User: The target is a MerR family transcriptional regulator from Aeromicrobium.

Target sequence: MKVSELSRRTGVSIHRLRRWEAAGLVQAHRDGRGVRHFDDAAVRVVTFVAMARDLGFGLDRIGRIAPGYAAGRVSIDEYVGHLQTRLTEIDAQIAELQEQRRRVVDHVAWFDARRPHPLEESP

Starting minibinder: LIELLRKYGKNPRQARFAGFAYWMLANESKDPEAKKFYFKLSELFYKLFEIQLEEERRRRRRR

The predicted pose of the binder on its target:
């Protein structure tokens, strides 16, 4: 199939598919006219990459997993291990954002207590 | 079968995951009949995912 059909079947933009092919995450073959063609197996690989990206995995980590996944060599226990690592990272990110939110609240409160009020609000 | 599709294929993200999950179950199954069944489920969920994507594109084009 051409890249446009692969994009249609997977919901992944042509731009992302080109980027992922260049990074070696999905394989294309060129026909006698130089046009890129993808096997039906590419749908499974691309949907895995898209799913892993949605979970926040970087392309380098996906590139280390995807060949084993395509070959059926990634066990469920191995995949769950990657997910558990990602959960730990997400929990750290939540904590960092909660701290940042508290700092923003403090700034708002500081100025709310001290900023000038509109002239019509004189007591 | 229809119950599985309803439970695990409510939207494209779920159908895509189910296709992936049954692919992994099939690869780890040692029983040939279970393996064949899980590969078939994986195929059905990927087809459902493709149908759902086309439906989403049709809804977006109506705007």
């Amino acid at each position: 199939m051409k890249v446009s059909e692969l994009s249609r079947r997977t919901g992944v933009s042509i731009h992302r598919l080109r980027r992922w092919e260049a990074a070696g995450l999905v394989q294309a073959h060129r026909d006698g006219r130089g046009v890129r063609h993808f096997d039906d197996a590419a749908v499974r690989v691309v949907t895995f990459v898209a799913m892993a990206r949605d979970l926040g995995f970087g392309l380098d980590r996906i590139g280390r997993i995807a060949p084993g996944y395509a070959a059926g060599r990634v066990s469920i226990d191995e995949y769950v291990g990657h997910l558990q690592t990602r959960l730990t990272e997400i929990d750290a990110q939540i904590a960092e954002l909660q701290e940042q939110r508290r700092r923003v609240v403090d700034h708002v409160a500081w100025f709310d207590a001290r900023r000038p009020h509109p002239l019509e609000e004189s007591p | 079968l229809i119950e599985l599709l309803r439970k695990y294929g409510k939207n494209p993200r779920q159908a895509r995951f189910a296709g992936f999950a049954y692919w992994m179950l099939a690869n780890e199954s040692k029983d040939p009949e279970a393996k064949k069944f899980y590969f078939k489920l994986s195929e059905l969920f990927y087809k459902l995912f493709e149908i759902q994507l086309e439906e989403e594109r049709r809804r977006r084009r109506r705007r």

Model: All structures and outcomes here are computed, not measured: each effect comes from comparing predicted complexes.

User: What happens with tryptophan in place of the binder's Glu50?

Model: It gives a predicted loss. Glu50, on the binder's third helix, forms a salt bridge with the target's Arg9. Tryptophan still lies against that arginine but cannot pair with its charge, which probably explains the cost. The starting binder remains the working design.

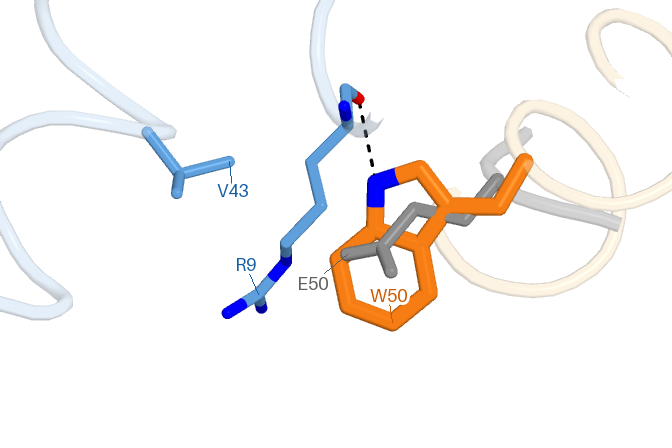
Tryptophan in place of Glu50 near Arg9 and Val43, with the old side chain gray, the new one orange and target residues blue. Dashes in these pictures mark polar contacts in a single prediction; the text follows the consensus of the predictions, so the two can differ.

User: What about asparagine in place of Arg13, leucine in place of both Arg16 and Met24, and tyrosine in place of Leu53?

Model: The predicted loss is large, and the binder can no longer be placed reliably. Both arginines, on its second helix, formed salt bridges with the target's Asp54, which neutral replacements cannot do. Met24 lay against the target's Val74, Ile76 and Tyr79, and Leu53 against its Thr10 and Gly11, so the blame cannot be narrowed down.

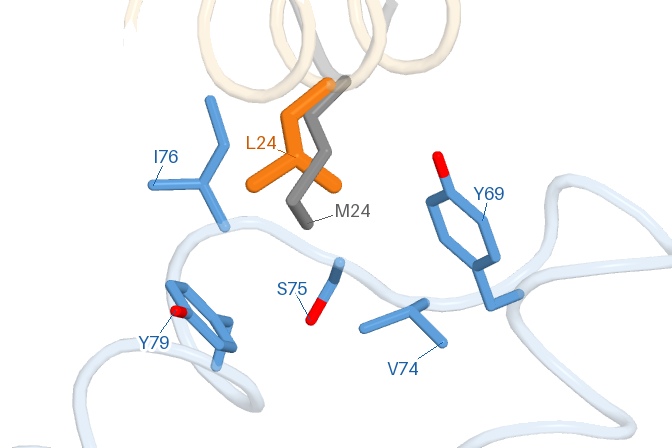
Leucine in place of Met24, with the target's Tyr69, Val74, Ile76 and Tyr79.

User: And leucine in place of Arg16, tyrosine in place of Phe20, methionine in place of Leu25 and tryptophan in place of Phe49?

Model: This too is a large predicted loss, with no dependable binding arrangement. Arg16 gives up its charge, and tyrosine brings a hydroxyl to where Phe20 nestled among the target's Phe48, Met51, Tyr69 and Tyr79. Leu25 met the target's Ile76, and Phe49 its Thr10 and Thr47. Any of these mutations could contribute.

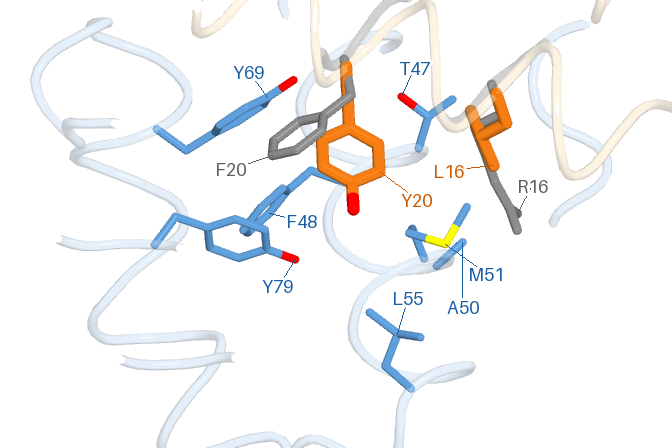
Tyrosine in place of Phe20 and leucine in place of Arg16, near the target's Thr47, Phe48, Met51 and Tyr69.

User: How about leucine in place of both Arg13 and Arg57, with serine in place of Phe17?

Model: A large predicted loss follows, and the binder's position becomes uncertain. On the target, Arg13 paired with Asp54, Phe17 covered Met51, and Arg57 hydrogen-bonded to the backbone of Arg8. Leucine's side chain can make neither polar link, and serine offers little nonpolar surface. The working design stays as it is.

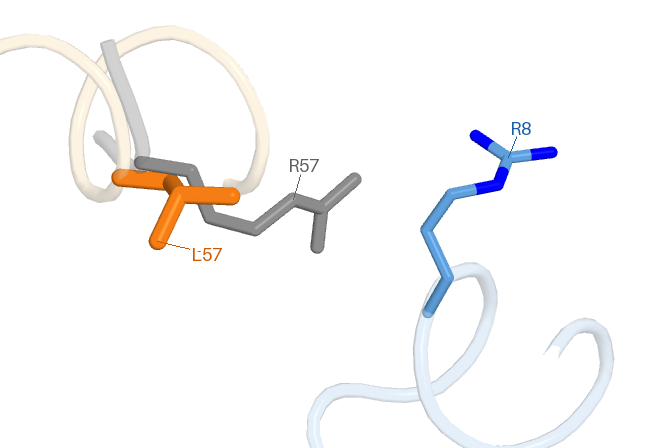
Leucine in place of Arg57, beside the target's Arg8.

User: What does isoleucine in place of Phe20 do?

Model: It brings a predicted gain and enters the working design. Isoleucine keeps the contacts with the target's Phe48, Met51 and Tyr69, trading Tyr79 for Thr47. Elsewhere, the binder's Trp23 gains a hydrogen bond to the target's Tyr69 backbone, Asn27 reaches the target's Gly72, and Tyr46 hydrogen-bonds to the target's Thr47. A compact, branched side chain may let the surrounding surfaces fit together better.

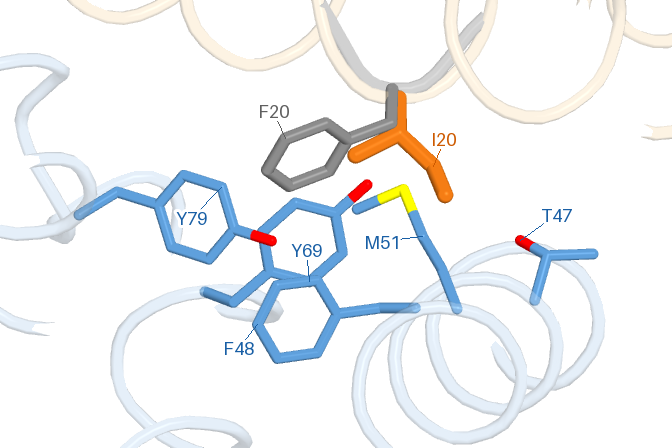
Isoleucine in place of Phe20, among the target's Thr47, Phe48, Met51, Tyr69 and Tyr79.

User: Next, tyrosine in place of both Glu28 and Arg57, and tryptophan in place of Tyr46?

Model: Together they cause a large predicted loss. Glu28 hydrogen-bonded to the target's Ile76 backbone, whereas tyrosine lies along its Arg73, Val74 and Ser75. Trp46 touches the target's Val43 and Thr47 but lacks the hydrogen bond to Thr47, and Tyr57 lets go of the target's Arg8. The binder's Phe49 also leaves Thr47. The added rings seem a poor exchange for those polar links.

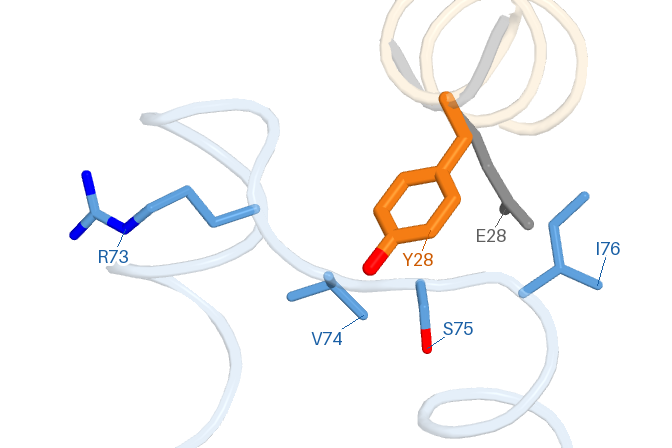
Tyrosine in place of Glu28, with the target's Arg73, Val74, Ser75 and Ile76.

User: What of leucine in place of Ala21, phenylalanine in place of Tyr22 and lysine in place of Leu25?

Model: The result is a predicted gain, and all three are carried forward. Leu21 grazes the target's Ile76, which alanine did not reach, and Lys25 rests against it more fully than leucine did, presumably through its carbon chain. Position 22 makes no lasting target contact either way, and the binder's Glu28 loses touch with the target's Ser75. Better coverage of Ile76 may help, though no mutation can be credited alone.

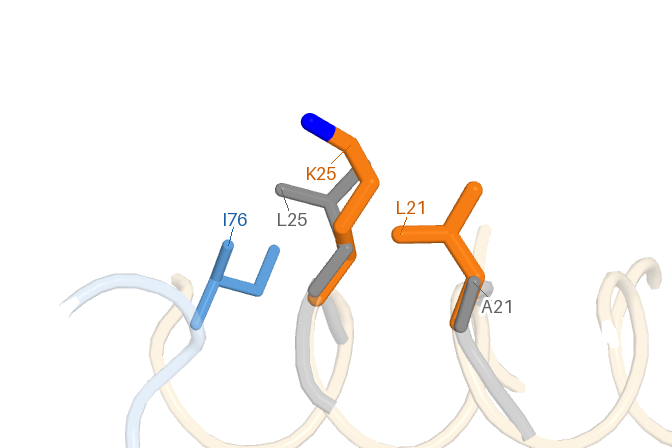
Lysine in place of Leu25 and leucine in place of Ala21, beside the target's Ile76.

User: And glutamine in place of Phe17?

Model: That comes out as a predicted loss. Both side chains only brush the target's Met51, so the contacts do not explain it. A nonpolar ring may simply suit a neighboring methionine better than an amide does.

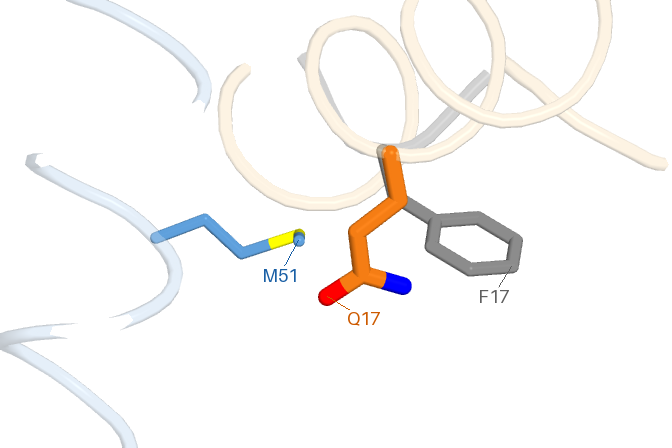
Glutamine in place of Phe17, near the target's Met51.

User: How do methionine in place of Lys25, histidine in place of Glu28 and glutamate in place of Leu53 fare?

Model: They produce a large predicted loss. Met25 still meets the target's Ile76, but His28 hydrogen-bonds to the target's backbone at Arg73 instead of Ile76. Glu53 only skims the target's Thr10 and Gly11, which leucine covered. The binder's Tyr46 gains a hydrogen bond to the target's Tyr69, while Met24 leaves the target's Val74. The new bonds apparently fail to make up for what goes.

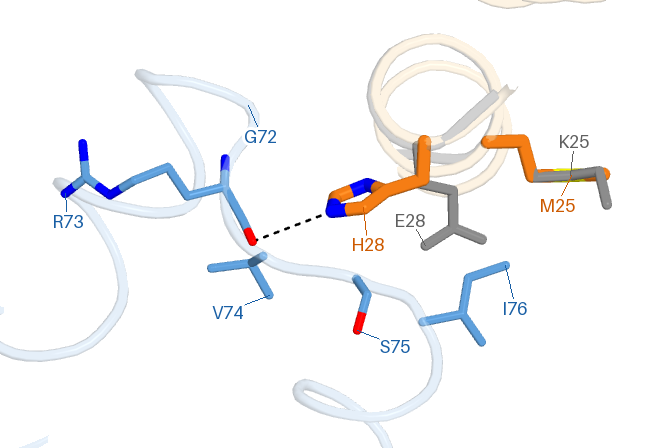
Histidine in place of Glu28 and methionine in place of Lys25, along the target's Gly72 to Ile76.

User: What about leucine in place of Arg16, phenylalanine in place of Leu21, tyrosine in place of Trp23 and serine in place of Leu53?

Model: The predicted loss is large. The binder shifts, both salt bridges to the target's Asp54 disappear, and Ser53 falls short of the target's Thr10 and Gly11. The binder's Met24 contact and Tyr46 hydrogen bond, to the target's Val74 and Thr47 respectively, also go. Phe21 sits more firmly on the target's Ile76 and Tyr23 adds a hydrogen bond to its Ala70 backbone, but the set is dropped.

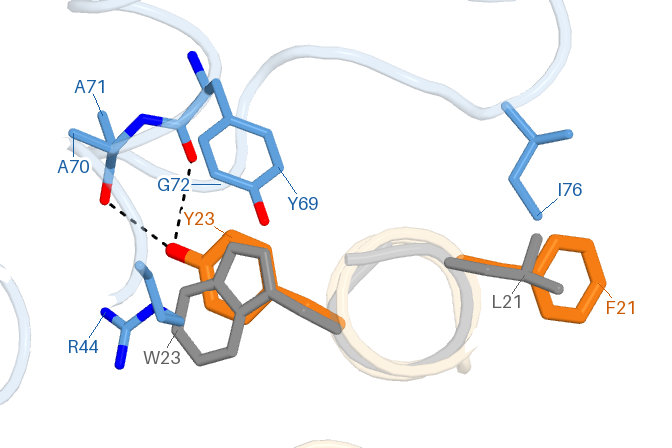
Tyrosine in place of Trp23 and phenylalanine in place of Leu21, with the target's Arg44, Tyr69, Ala70 and Ile76.

User: And methionine in place of Ile20?

Model: This single mutation gives a large predicted loss. Methionine keeps isoleucine's contacts and reaches the target's Tyr79, as phenylalanine did. Although the binder's Phe17 settles onto the target's Met51, its Arg13, Arg16 and Met24 lose their links to the target's Asp54, Thr47 and Val74 respectively. A longer side chain here probably disturbs how the whole helix sits.

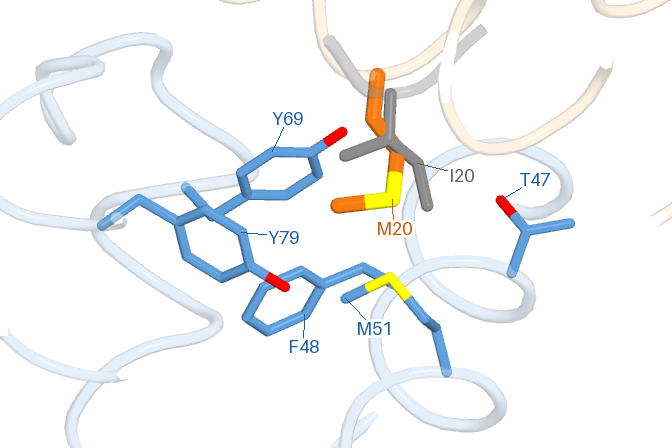
Methionine in place of Ile20, among the target's Thr47, Phe48, Met51, Tyr69 and Tyr79.

User: What follows from tyrosine in place of both Ile20 and Trp23, with phenylalanine in place of Tyr46?

Model: A large predicted loss, with no trustworthy placement of the binder. Phe46 lacks the hydroxyl that bonded to the target's Thr47, and Tyr23 replaces the ring that lay against its Arg44 and Tyr69. Tyr20 restores bulk where isoleucine outperformed longer residues, making it a plausible but unproven cause.

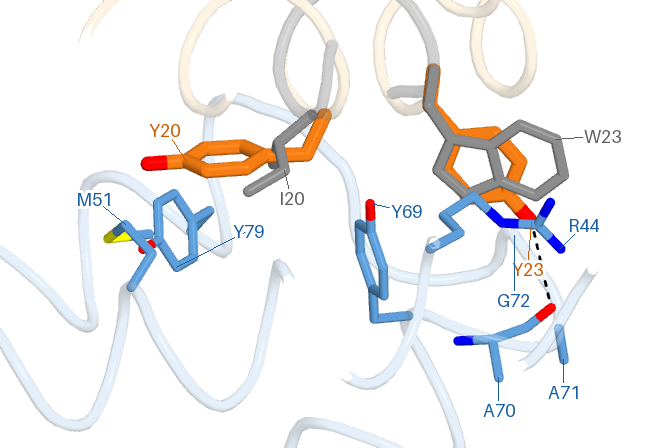
Tyrosine in place of both Ile20 and Trp23, near the target's Arg44, Met51, Tyr69 and Tyr79.

User: How does methionine in place of Glu28 do?

Model: It leads to a predicted loss. Methionine touches the target's Arg73 and Ser75 but gives up Ile76, including the backbone hydrogen bond. A carboxylate is well suited to accepting a bond from an exposed backbone amide, which is probably why glutamate does better.

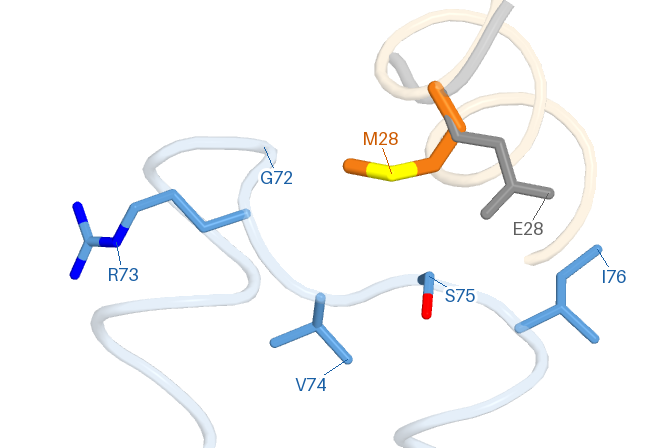
Methionine in place of Glu28, along the target's Gly72 to Ile76.

User: And aspartate in place of Leu21?

Model: The predicted loss is large, leaving no reliable model of the complex. Leucine only lightly touched the target's Ile76, and alanine was tolerated earlier, so that contact hardly explains it. A charge beside a nonpolar surface, or aspartate's tendency to weaken helices, is more likely responsible.

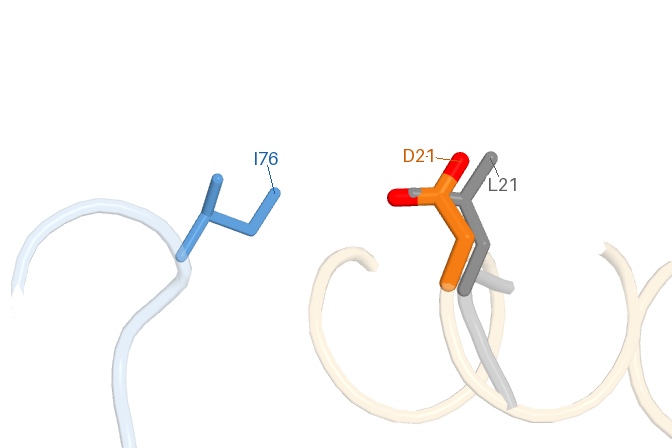
Aspartate in place of Leu21, near the target's Ile76.

User: What about valine in place of Ile20, phenylalanine in place of Trp23, glutamate in place of Ser42 and leucine in place of Phe49?

Model: These yield a predicted gain and become part of the working design. Val20 fits against the target's Thr47, Phe48, Met51 and Tyr69. Phe23 loses tryptophan's hydrogen bond but keeps the target's Arg44 and Tyr69 and adds Gly72. Glu42 forms a salt bridge with Arg44, where serine made no lasting contact, and Leu49 keeps the target's Thr10 but not Thr47.

The binder's Arg16 trades the target's Asp54 and Met51 for a hydrogen bond to its Thr10 backbone. The binder's Phe17 and Glu28 gain the target's Met51 and Ser75 respectively, while Met24 leaves its Val74. Smaller nonpolar residues and the new charge pair may both help, but their effects cannot be separated.

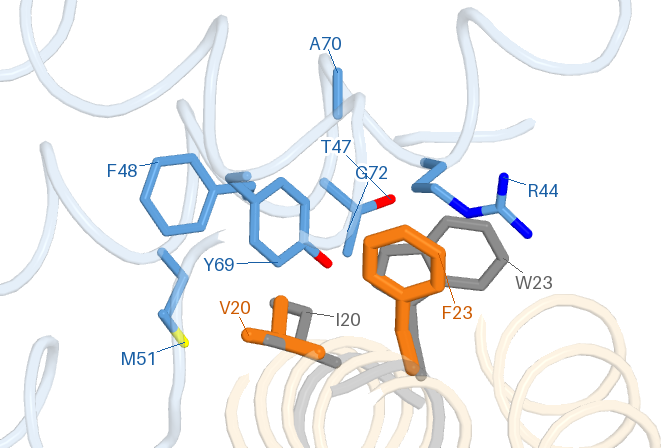
Valine in place of Ile20 and phenylalanine in place of Trp23, with the target's Arg44, Thr47, Phe48, Met51, Tyr69 and Gly72.

User: Then proline in place of Leu21, glutamine in place of Glu28 and lysine in place of Glu50?

Model: They bring a large predicted loss, and the binder finds no convincing position. Proline tends to break helices, and glutamine removes the charge beside the target's Ile76 backbone. Lysine puts a positive charge where Glu50 paired with the target's Arg8 and Arg9. Each is a plausible liability.

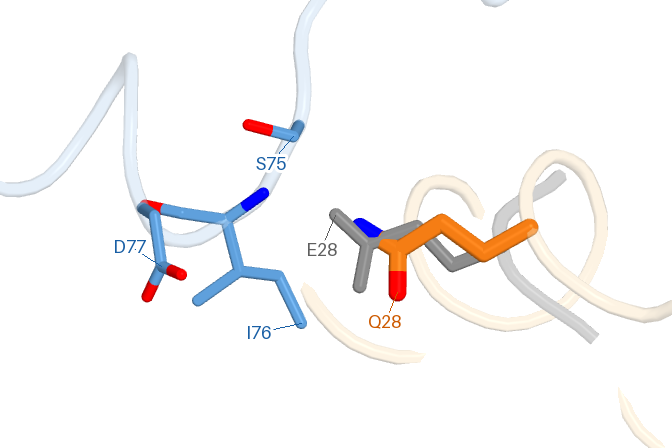
Glutamine in place of Glu28, laid onto the working design's pose beside the target's Ser75, Ile76 and Asp77.

User: And tyrosine in place of Arg16?

Model: That is a large predicted loss. Tyrosine retains the hydrogen bond to the target's Thr10 backbone and the contact with Thr47, and adds packing against Thr10 and Ala50, so the contacts do not account for it. Arginine's flexibility, or its charge near the target's Asp54, may matter.

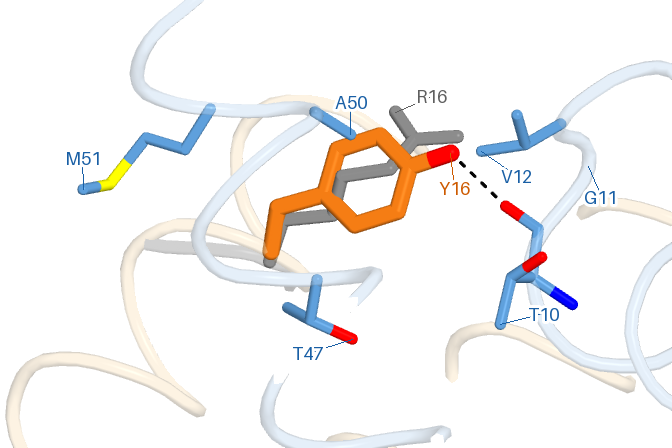
Tyrosine in place of Arg16, with the target's Thr10, Thr47 and Ala50.

User: What about lysine in place of Glu28, glycine in place of Glu42, serine in place of Glu50 and tyrosine in place of Leu53?

Model: The outcome is a large predicted loss, with the binder's placement unresolved. On the target, these glutamates engaged the Ile76 backbone, Arg44, and Arg8 and Arg9, so removing them probably spoils the charge match. Tyrosine also adds bulk against the target's Thr10 and Gly11. None is kept.

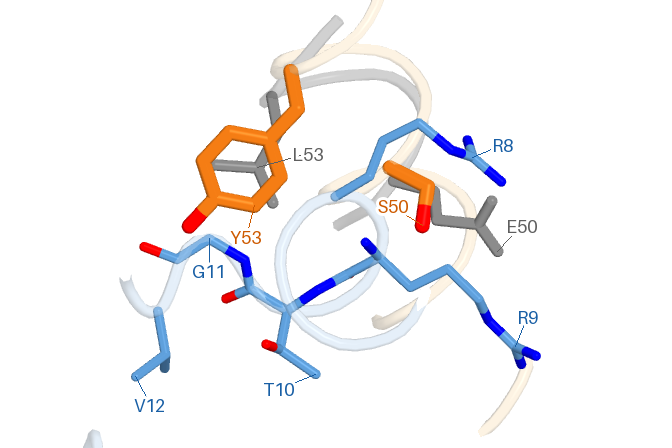
Tyrosine in place of Leu53 and serine in place of Glu50, laid onto the working design's pose beside the target's Arg8 to Val12.

User: Which design is best overall, and what does this target want?

Model: The best is the working design from the step that introduced Val20, Phe23, Glu42 and Leu49, which also carries Leu21, Phe22 and Lys25. It shows a large predicted gain over the start and a confidently modelled interface.

Final sequence: LIELLRKYGKNPRQARFAGVLFFMKANESKDPEAKKFYFKLEELFYKLLEIQLEEERRRRRRR

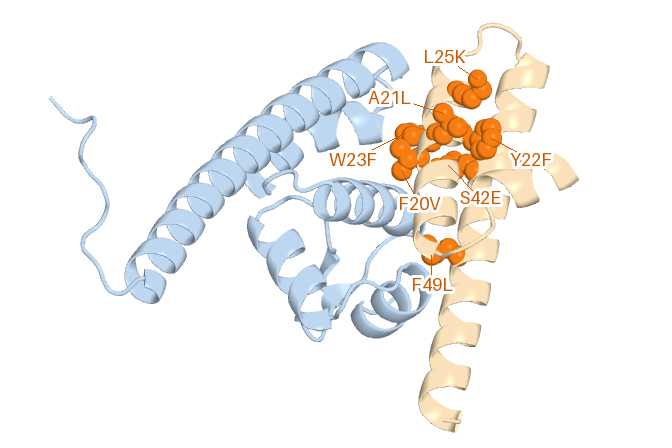
The final complex, with the target pale blue, the binder pale orange and side chains that differ from the start as orange spheres.

On the binder's second helix, the predictions favor a short, branched nonpolar residue at position 20, facing the target's Thr47, Phe48, Met51 and Tyr69. Around it they favor Phe17 over glutamine, an aromatic ring at 23, and Met24 against the target's Tyr69, Ile76 and Tyr79. On the third helix, Tyr46 covers the target's Val43, Arg44 and Thr47, and leucines at 49 and 53 meet its Thr10.

Around this core, they favor the binder's Glu28 at the target's Ile76 backbone, Glu42 at its Arg44, and Glu50 at its Arg8 and Arg9. The binder's Arg13 pairs with the target's Asp54, while Arg16 and Arg57 bond to the target's backbone at Thr10 and Arg8. Support is most direct at binder positions 16, 17, 20, 21, 28 and 50, where single mutations were compared.

The predictions argue against long or bulky residues at 20, aspartate at 21, tyrosine at 16, and trading the glutamates at 28 or 50 for nonpolar side chains.